A lysine, flanked by a methionine and an alanine-proline-proline run, stood out in a surface loop of the quinol monooxygenase YgiN from Rhizobium. Its charged tip and long hydrocarbon stem offered an antibody Fv different kinds of chemistry to recognize. All structures and changes in binding described here came from computation, not experiment.

Target sequence: MLIAIVDFIVAPESRDAVVARLLQDSKAIRAMEGNLAFSPYVDPVDEKAVRVWHEWRDVEHFRAYTASEIFKQLGLVLRPLMKAPPVSRRMMSEVLETVA

Starting Fv: VH: QVQLVQSGAEVKKPGASVKVSCKASGYTFTKYLMHWVRQAPGQGLEWMGRIDPEWGETKYAPRLQDRVTMTRDTSTSTVYMELSSLRSEDTAVYYCARDKDGSVGYWGQGTTVTVSS VL: DVVMTQSPLSLPVTLGQPASISCKSSQSLDQGYGWIFLNWFQQRPGQSPRRLIYWVDERDSGVPDRFSGSGSGTDFTLKISRVEAEDVGVYYCMQESSLSNTFGQGTRLEIK

Modelled complex:
């Protein structure tokens, strides 16, 4: 399973609009083949910080997402609002256990 | 309109420090990052670092990290760049530059710093 | 650090002719985002730098459409379709990352 963690910063007054757009696209992204999770998060202290949590079956499904029209249109909305280039960290992982 | 107005030219001796100011107007000061870039005479541009005026968080170019300090004063909408232990090769024009559309975009007029014996 | 290498360093051009400036990075700027933070700047004699192009191919506001950017991976190009007298100056590429920003060494454009 691939995990991608995307972190970026925006102006504090833009963060609600950024989260709203990510939520707007989240249903369509979660419906893409190989998506296991897609969730936006905010930092409770740093009003500029946004994080997007991705889970994908493998690298190929993640690359299909980054080549998609959904990803392009999301980028065109978010690119002007970012204060700096985003940081994306990608990891191959296995779930060791789930404790519910 | 966005304006970045820098402090005046400085002449310093080797081993001294210099503090250059950049006063911002025409926008919400804390909304955008501020970068510092320098240019030695007849040379290219060198990125020195950036500051987030909201929190005061900084990131510096690795080769200057030991000598550069960036600060801000939100009450006057001003950022500062201080360079210590000056050498003759620090003679340059120093620019502040504001973030625009997620990239470096608006530039100040420059501040000439001359380091000579 | 990512090293940005420009060529040529000096570019004499006849008025009205095209010009092309190359910028190569020491490592790929394409990390699978589809978003590459590669910028181009113009510095006219005696002036502060001015941004022309950001994100490889996006023209800044007020920049004439004779300027265009392209590239991917490690290879990037600024093109001027028809050089005008006002285009004299030094052109820089710059990469932006969360770790650091780095400029190319510059290309001096001159009219023959």
């Amino acid at each position: 399973m691939l995990i991608a963690i995307v972190d970026f910063i925006v102006a504090p007054e833009s963060r609600d609009a950024v989260v709203a757009r990510l939520l707007q696209d989240s249903k369509a992204i979660r419906a893409m083949e190989g998506n296991l999770a897609f969730s936006p998060y905010v930092d409770p202290v740093d009003e500029k910080a946004v994080r997007v949590w991705h889970e994908w079956r493998d690298v190929e499904h993640f690359r299909a997402y980054t080549a998609s029209e959904i990803f392009k249109q999301l980028g065109l909305v978010l690119r002007p609002l970012m204060k700096a280039p985003p940081v994306s960290r990608r990891m191959m992982s296995e779930v060791l256990e789930t404790v519910a | 309109q966005v304006q970045l107005v820098q402090s005046g030219a400085e002449v310093k001796k080797p081993g001294a420090s210099v503090k250059v100011s950049c006063k911002a107007s025409g926008y919400t000061f804390t909304k955008y990052l501020m970068h510092w870039v320098r240019q030695a005479p007849g040379q290219g541009l060198e990125w020195m670092g950036r500051i987030d005026p909201e929190w005061g968080e900084t990131k510096y170019a690795p080769r200057l990290q030991d000598r550069v300090t960036m600060t801000r004063d939100t009450s006057t909408s001003t950022v500062y760049m201080e360079l210590s232990s000056l050498r003759s090769e620090d003679t340059a024009v120093y620019y502040c530059a504001r973030d625009k559309d997620g990239s470096v975009g608006y530039w100040g007029q420059g501040t000439t710093v001359t380091v000579s014996s | 650090d990512v090293v940005m290498t420009q060529s040529p360093l000096s570019l004499p051009v006849t008025l009205g002719q095209p010009a092309s400036i190359s910028c190569k990075s020491s490592q790929s700027l394409d990390q699978g985002y589809g978003w590459i933070f590669l910028n181009w700047f113009q510095q006219r004699p005696g002036q502060s730098p001015r941004r022309l192009i950001y994100w490889v191919d996006e023209r800044d506001s007020g920049v004439p459409d004779r300027f265009s950017g392209s590239g991917s991976g490690t290879d990037f190009t600024l093109k001027i379709s028809r050089v005008e007298a006002e285009d004299v100056g030094v052109y820089y590429c710059m990469q932006e990352s969360s770790l650091s920003n780095t400029f190319g060494q510059g290309t001096r454009l001159e009219i023959k």

The prefixes H: and L: mark the antibody's heavy and light chains, and target residues carry no prefix. Numbering runs sequentially along each chain. Each variant was made from, and compared with, the best design so far, called the parent.

## H:W55K/L:E96L

The pair H:W55K/L:E96L was computed to be unfavorable. It put a positive charge in place of an aromatic ring in CDR-H2 and removed an acid from CDR-L3. Neither parent nor variant could be placed reliably on the target, so contacts offered no explanation.

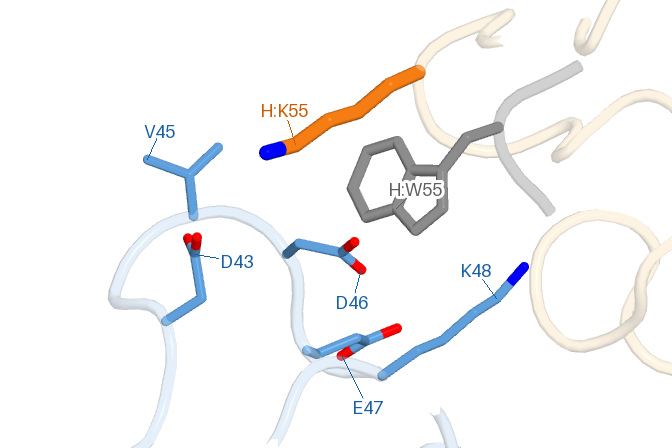
H:W55K near target Asp46, Glu47 and Lys48, with the old side chain gray, the new one orange and target residues blue. Here and below, any dashes link polar atoms that lie close in one sampled model; the text goes by what most predictions agree on, which may be fewer bonds.

## H:K31E/L:Y33Q

Computed binding was essentially unchanged by H:K31E/L:Y33Q. Reversing a charge in CDR-H1 and trading a CDR-L1 ring for an amide left the binding mode uncertain, and the starting design remained the parent.

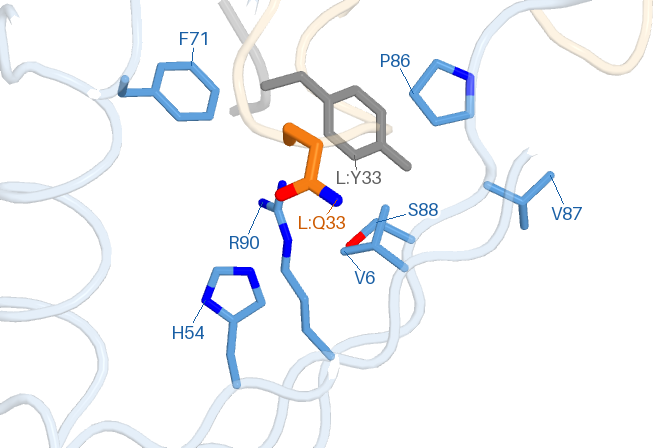
L:Y33Q with target Val6, Phe71, Pro86 and Ser88.

## H:L33V

The single swap H:L33V was computed to be favorable and was carried forward. The Fv now took a well-defined position, with H:Val33 of CDR-H1 against Lys83. The shorter side chain may have made room for the lysine while still offering its stem a nonpolar surface.

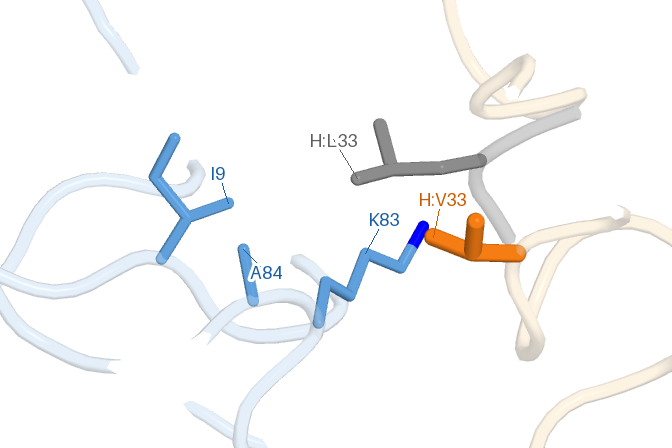
H:L33V beside target Ile9, Lys83 and Ala84.

## L:F37N

For L:F37N, the computed effect was unfavorable. L:Phe37 of CDR-L1 had rested on Pro85 and Pro86, whereas the variant had no dependable pose. Proline rings pair well with aromatic faces, which a small polar amide probably could not replace.

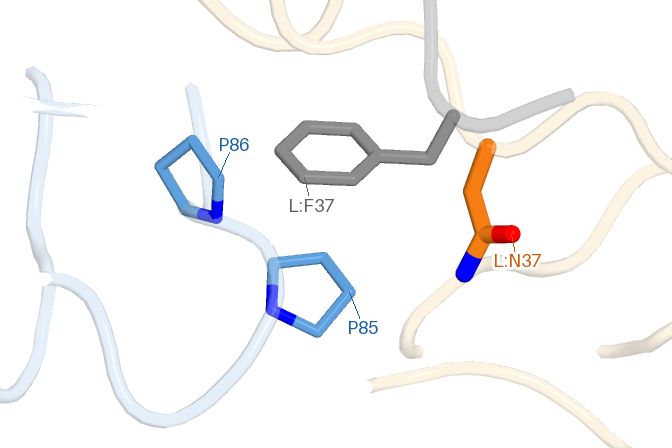
L:F37N beside target Pro85 and Pro86.

## H:V33D/L:Y33K

Together, H:V33D/L:Y33K were computed to be unfavorable. H:Val33 had lain against Lys83, and L:Tyr33 against Phe62 and Ser88. With charges at both positions, the orientation became uncertain. Stripping water from charged groups at these packing sites may have been costly, though neither swap was tested alone.

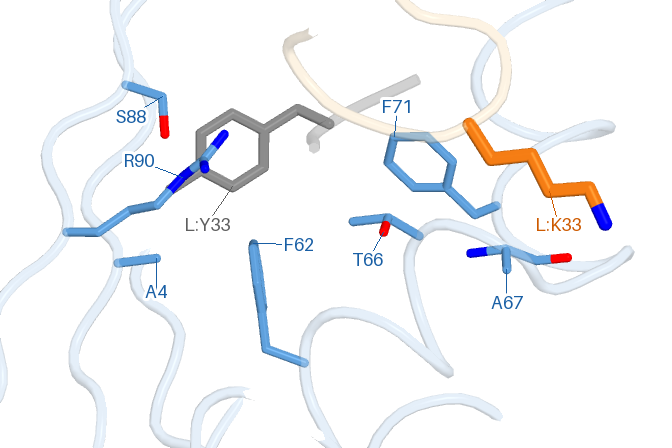
L:Y33K laid onto the parent's pose, with target Phe62, Phe71 and Ser88.

## H:E57D

H:E57D was computed to be neutral and was not kept. Glutamate and aspartate each formed a salt bridge from CDR-H2 to Lys48, suggesting that the flexible lysine could accommodate a shorter acid.

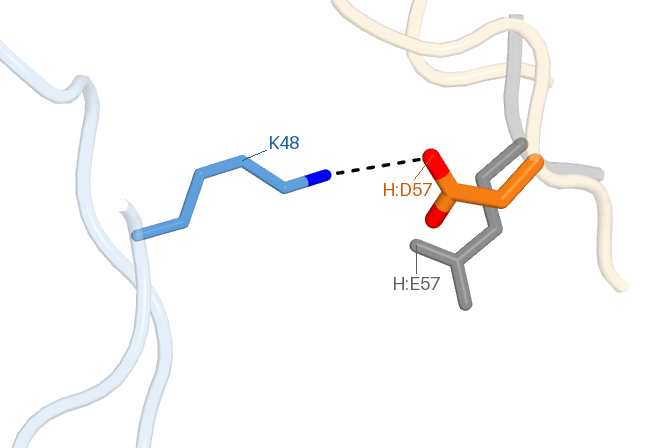
H:E57D opposite target Lys48.

## H:G102W

The computed effect of H:G102W was strongly unfavorable. H:Gly102 of CDR-H3 had only grazed Arg79, Pro80 and Met82, yet tryptophan left no convincing pose. The loop may have lacked room for an indole, or needed glycine's backbone freedom.

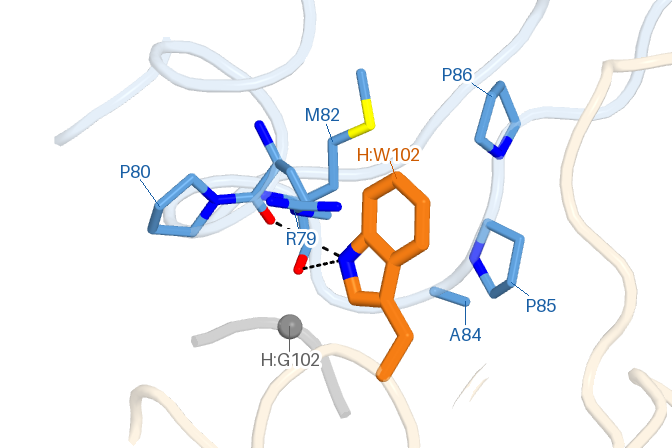
H:G102W near target Arg79, Pro80 and Met82.

## H:K31N/L:Q31F/L:W55D

The combination H:K31N/L:Q31F/L:W55D made little computed difference and was set aside. H:Asn31 stayed peripheral, like the lysine before it, while L:Phe31 turned a faint contact with Arg90 into a backbone hydrogen bond. In CDR-L2, L:Asp55 formed a salt bridge to Arg79 but gave up the tryptophan's packing against Pro80.

As the Fv shifted, H:Tyr32 and H:Asp99 closed on Lys83 and H:Glu54 paired with Lys48, but H:Thr30 and H:Asp52 lost their hold on Lys83. Gains and losses apparently canceled.

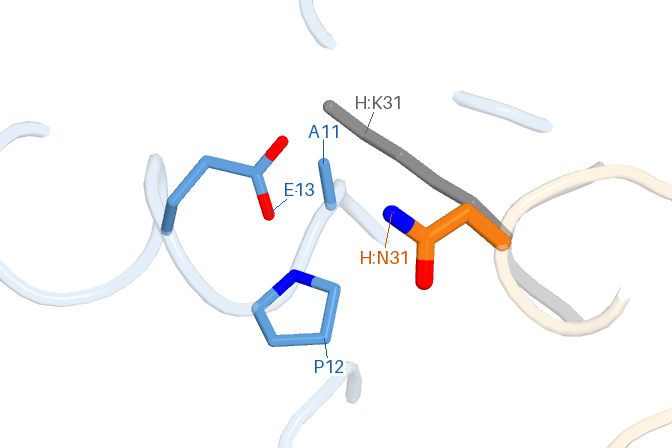
H:K31N near target Ala11, Pro12 and Glu13, with the parent laid onto the new pose.

## H:K31W

H:K31W was computed to be highly unfavorable. The original lysine had merely brushed Ala11, Glu13, Ser14 and Lys83, so lost contacts hardly explained why the variant could no longer be placed. A rigid, bulky ring may have fitted this rim poorly.

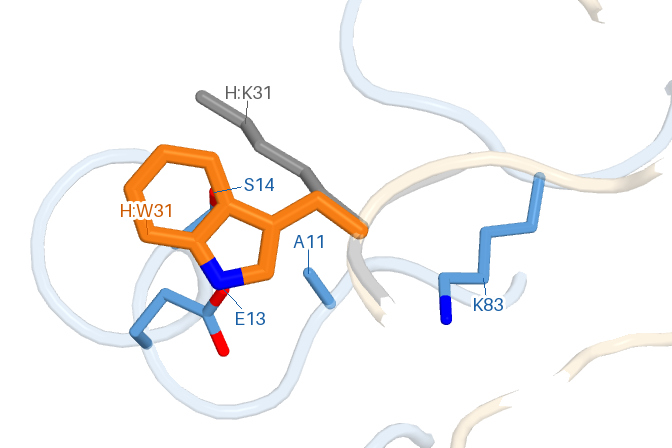
H:K31W laid onto the parent's pose, with target Ala11, Glu13, Ser14 and Lys83.

## H:D101M/H:G102E/L:S98Y

A large unfavorable change was computed for H:D101M/H:G102E/L:S98Y. The heavy-chain residues had skirted Arg79 and Pro80, while L:Ser98 had lightly touched Pro85 and Val87. The variant had no settled orientation. Replacing H:Gly102 again was a plausible cause, but could not be separated from the other swaps.

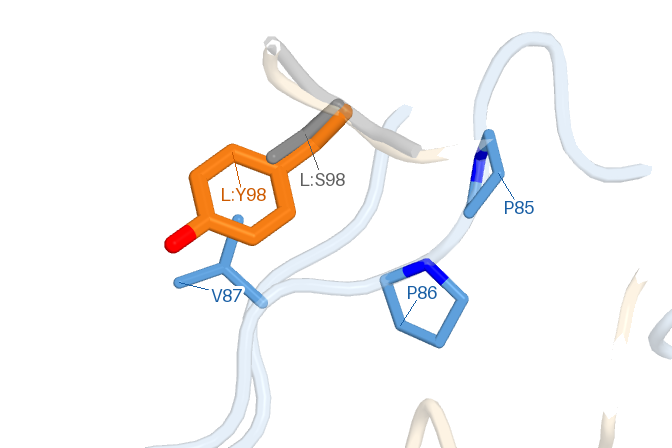
L:S98Y laid onto the parent's pose, with target Pro85, Pro86 and Val87.

## L:Y33L/L:F37Y

L:Y33L/L:F37Y was computed to be favorable and became the parent. Where L:Tyr33 had met Phe62 and Ser88, leucine nestled against Val6, Phe71, Pro86 and Ser88, a largely nonpolar patch suited to its branched shape.

L:Tyr37 preserved the aromatic contact with Pro85 and Pro86 and added packing and a hydrogen bond to Arg79. L:Ile36 also gained a backbone hydrogen bond to that arginine. Either swap, or both, could have supplied the benefit.

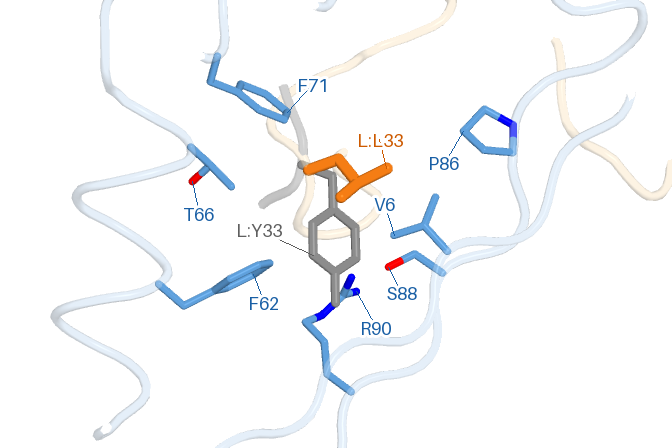
L:Y33L among target Val6, Phe62, Phe71, Pro86 and Ser88.

## H:Y32Q/H:V33A/L:S97L

With H:Y32Q/H:V33A/L:S97L, the computed result was markedly unfavorable, and the pose became unreliable. H:Tyr32 had made no lasting target contact, and L:Ser97 had scarcely reached Pro85. Trimming H:Val33 removed carbon atoms from a side chain that had supported Lys83, a likely but unisolated contribution.

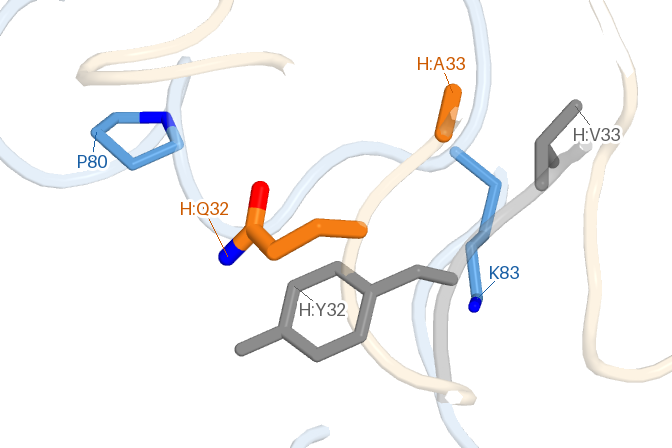
H:Y32Q/H:V33A near target Pro80 and Lys83.

## H:W55D

A favorable change was computed for H:W55D, which was retained. Tryptophan had simply leaned on Lys48. Aspartate kept that contact and added a salt bridge, and H:Asp52 now paired with Lys48 as well. Complementary charge appeared to serve this lysine better than a broad aromatic surface.

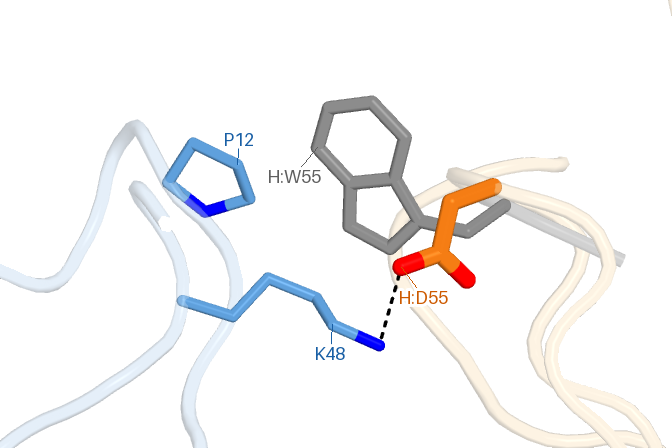
H:W55D beside target Pro12 and Lys48.

## H:D52W/L:Y37D

H:D52W/L:Y37D was computed to be severely unfavorable. H:Trp52 lay against Val10, Ala11, Met82 and Lys83, but could not reproduce the aspartate's salt bridges to Lys48 and Lys83. L:Asp37 paired with Arg79 at the expense of the ring that had covered Pro85 and Pro86.

The Fv moved, bringing CDR-H1 against Glu13 and Pro80 while breaking the links from H:Thr30 to Lys83 and from H:Glu57 to Lys48. The new contacts seemed poor compensation for those surrendered.

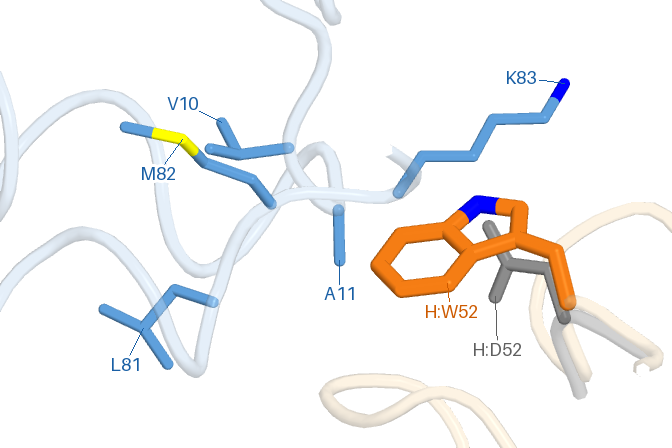
H:D52W near target Val10, Ala11, Met82 and Lys83, with the parent laid onto the new pose.

## H:K31E/H:D99N/L:G32N

The swaps H:K31E/H:D99N/L:G32N were computed to be favorable, and all passed into the parent. H:Asp99 and L:Gly32 had made only glancing contacts. Now H:Asn99 hydrogen-bonded to the backbone of Lys83, and L:Asn32 to that of Pro86, against which it also packed. An asparagine amide can donate a hydrogen bond to a backbone carbonyl, as a carboxylate cannot. L:Leu33 also renewed its contact with Val6.

H:Glu31, however, brought a like charge close to Glu13. The set may have succeeded despite that swap.

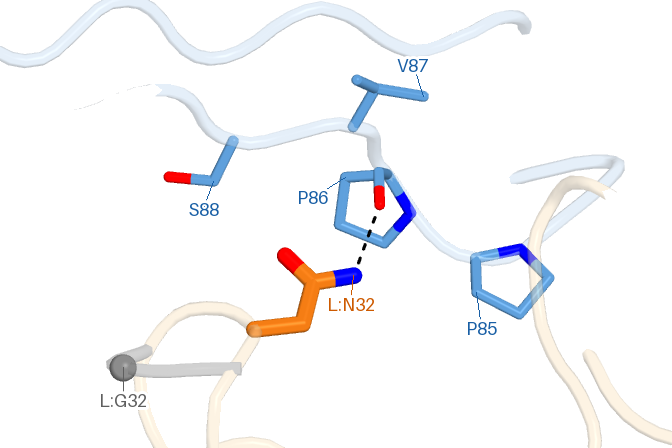
L:G32N along target Pro85 to Ser88, with the parent laid onto the new pose.

## L:N32I/L:E96V

For L:N32I/L:E96V, the computed outcome was strongly unfavorable. Isoleucine still touched Pro86 but lost the hydrogen bond to its backbone, and the bond between L:Ile36 and Arg79 disappeared too. L:Val96 sat more firmly against Pro85 than glutamate had. Added nonpolar contact apparently did not offset the missing hydrogen bonds, although the share of each swap remained unknown.

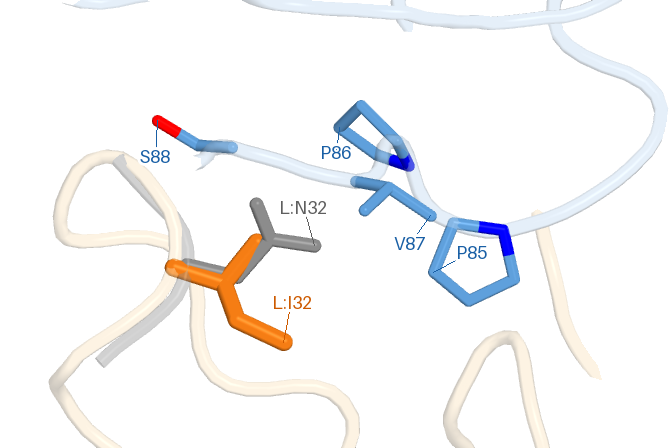
L:N32I along target Pro85, Pro86, Val87 and Ser88.

## H:D52Q/L:W35S/L:S97N

H:D52Q/L:W35S/L:S97N was computed to be very unfavorable. L:Trp35 had spanned Phe71, Gly75, Arg79, Met82 and Pro86, whereas serine reached only Arg79. Neutral H:Gln52 forfeited the salt bridges to Lys48 and Lys83, and L:Asn97 stayed as marginal to Pro85 as serine had been.

In the shifted pose, H:Glu31 gained a backbone hydrogen bond to Lys83 and L:Leu33 met Phe8 and Met82, but H:Glu54 left Pro12 and H:Glu57 left Lys48. Loss of the indole and of the charge could each have contributed.

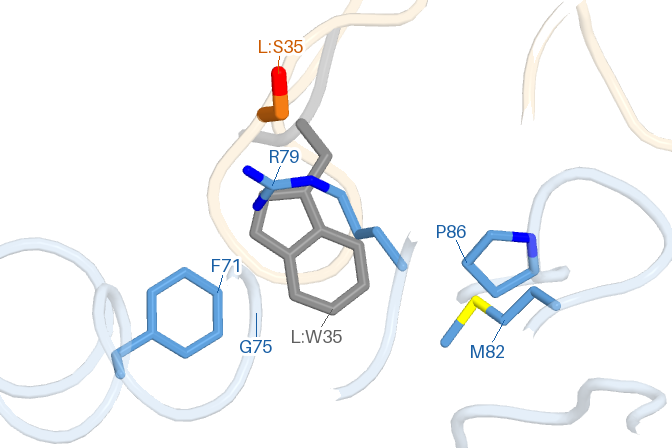
L:W35S among target Phe71, Gly75, Arg79, Met82 and Pro86.

## The resulting interface

The best design overall carried H:K31E/H:L33V/H:W55D/H:D99N and L:G32N/L:Y33L/L:F37Y. Its binding was computed to be far more favorable than that of the start, with a confidently modelled interface.

Its sequences: VH: QVQLVQSGAEVKKPGASVKVSCKASGYTFTEYVMHWVRQAPGQGLEWMGRIDPEDGETKYAPRLQDRVTMTRDTSTSTVYMELSSLRSEDTAVYYCARNKDGSVGYWGQGTTVTVSS VL: DVVMTQSPLSLPVTLGQPASISCKSSQSLDQNLGWIYLNWFQQRPGQSPRRLIYWVDERDSGVPDRFSGSGSGTDFTLKISRVEAEDVGVYYCMQESSLSNTFGQGTRLEIK

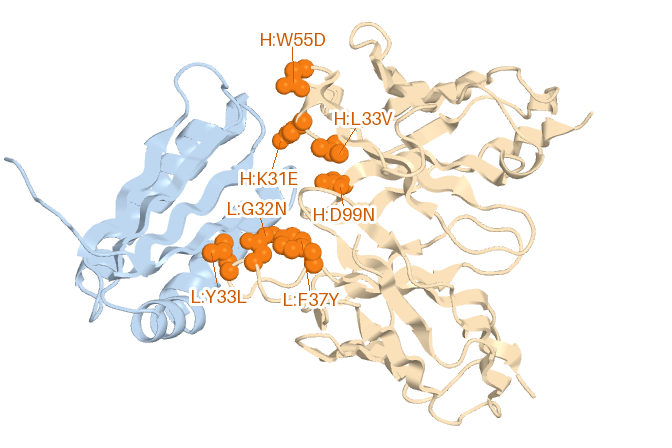
The whole final complex, with the target pale blue, the binder pale orange and side chains that differ from the start as orange spheres.

On the heavy chain, the predictions favored an acidic CDR-H2 facing the target's lysines. H:Asp52 bridged Lys48 and Lys83, while H:Asp55 and either acid at H:57 paired with Lys48. Around Lys83, they favored a compact nonpolar H:Val33, accompanied by backbone hydrogen bonds involving H:Thr30 and H:Asn99.

On the light chain, they favored nonpolar packing from CDR-L1: leucine at L:33 against Val6 and Ser88, a broad tryptophan at L:35 between helix and loop, and an aromatic ring at L:37 over Pro85 and Pro86. L:Trp55 covered Arg79 and Pro80. Hydrogen bonds edged this surface, from the L:Asn32 amide to the Pro86 backbone, and through backbone links of L:Gln31 with Arg90 and L:Ile36 with Arg79. Several of these preferences rested on combined swaps.

The predictions argued against tryptophan at the lightly touching positions H:31 and H:102, against small polar replacements for the rings at L:35 and L:37, and against trading the H:52 charge or the L:32 amide for nonpolar bulk.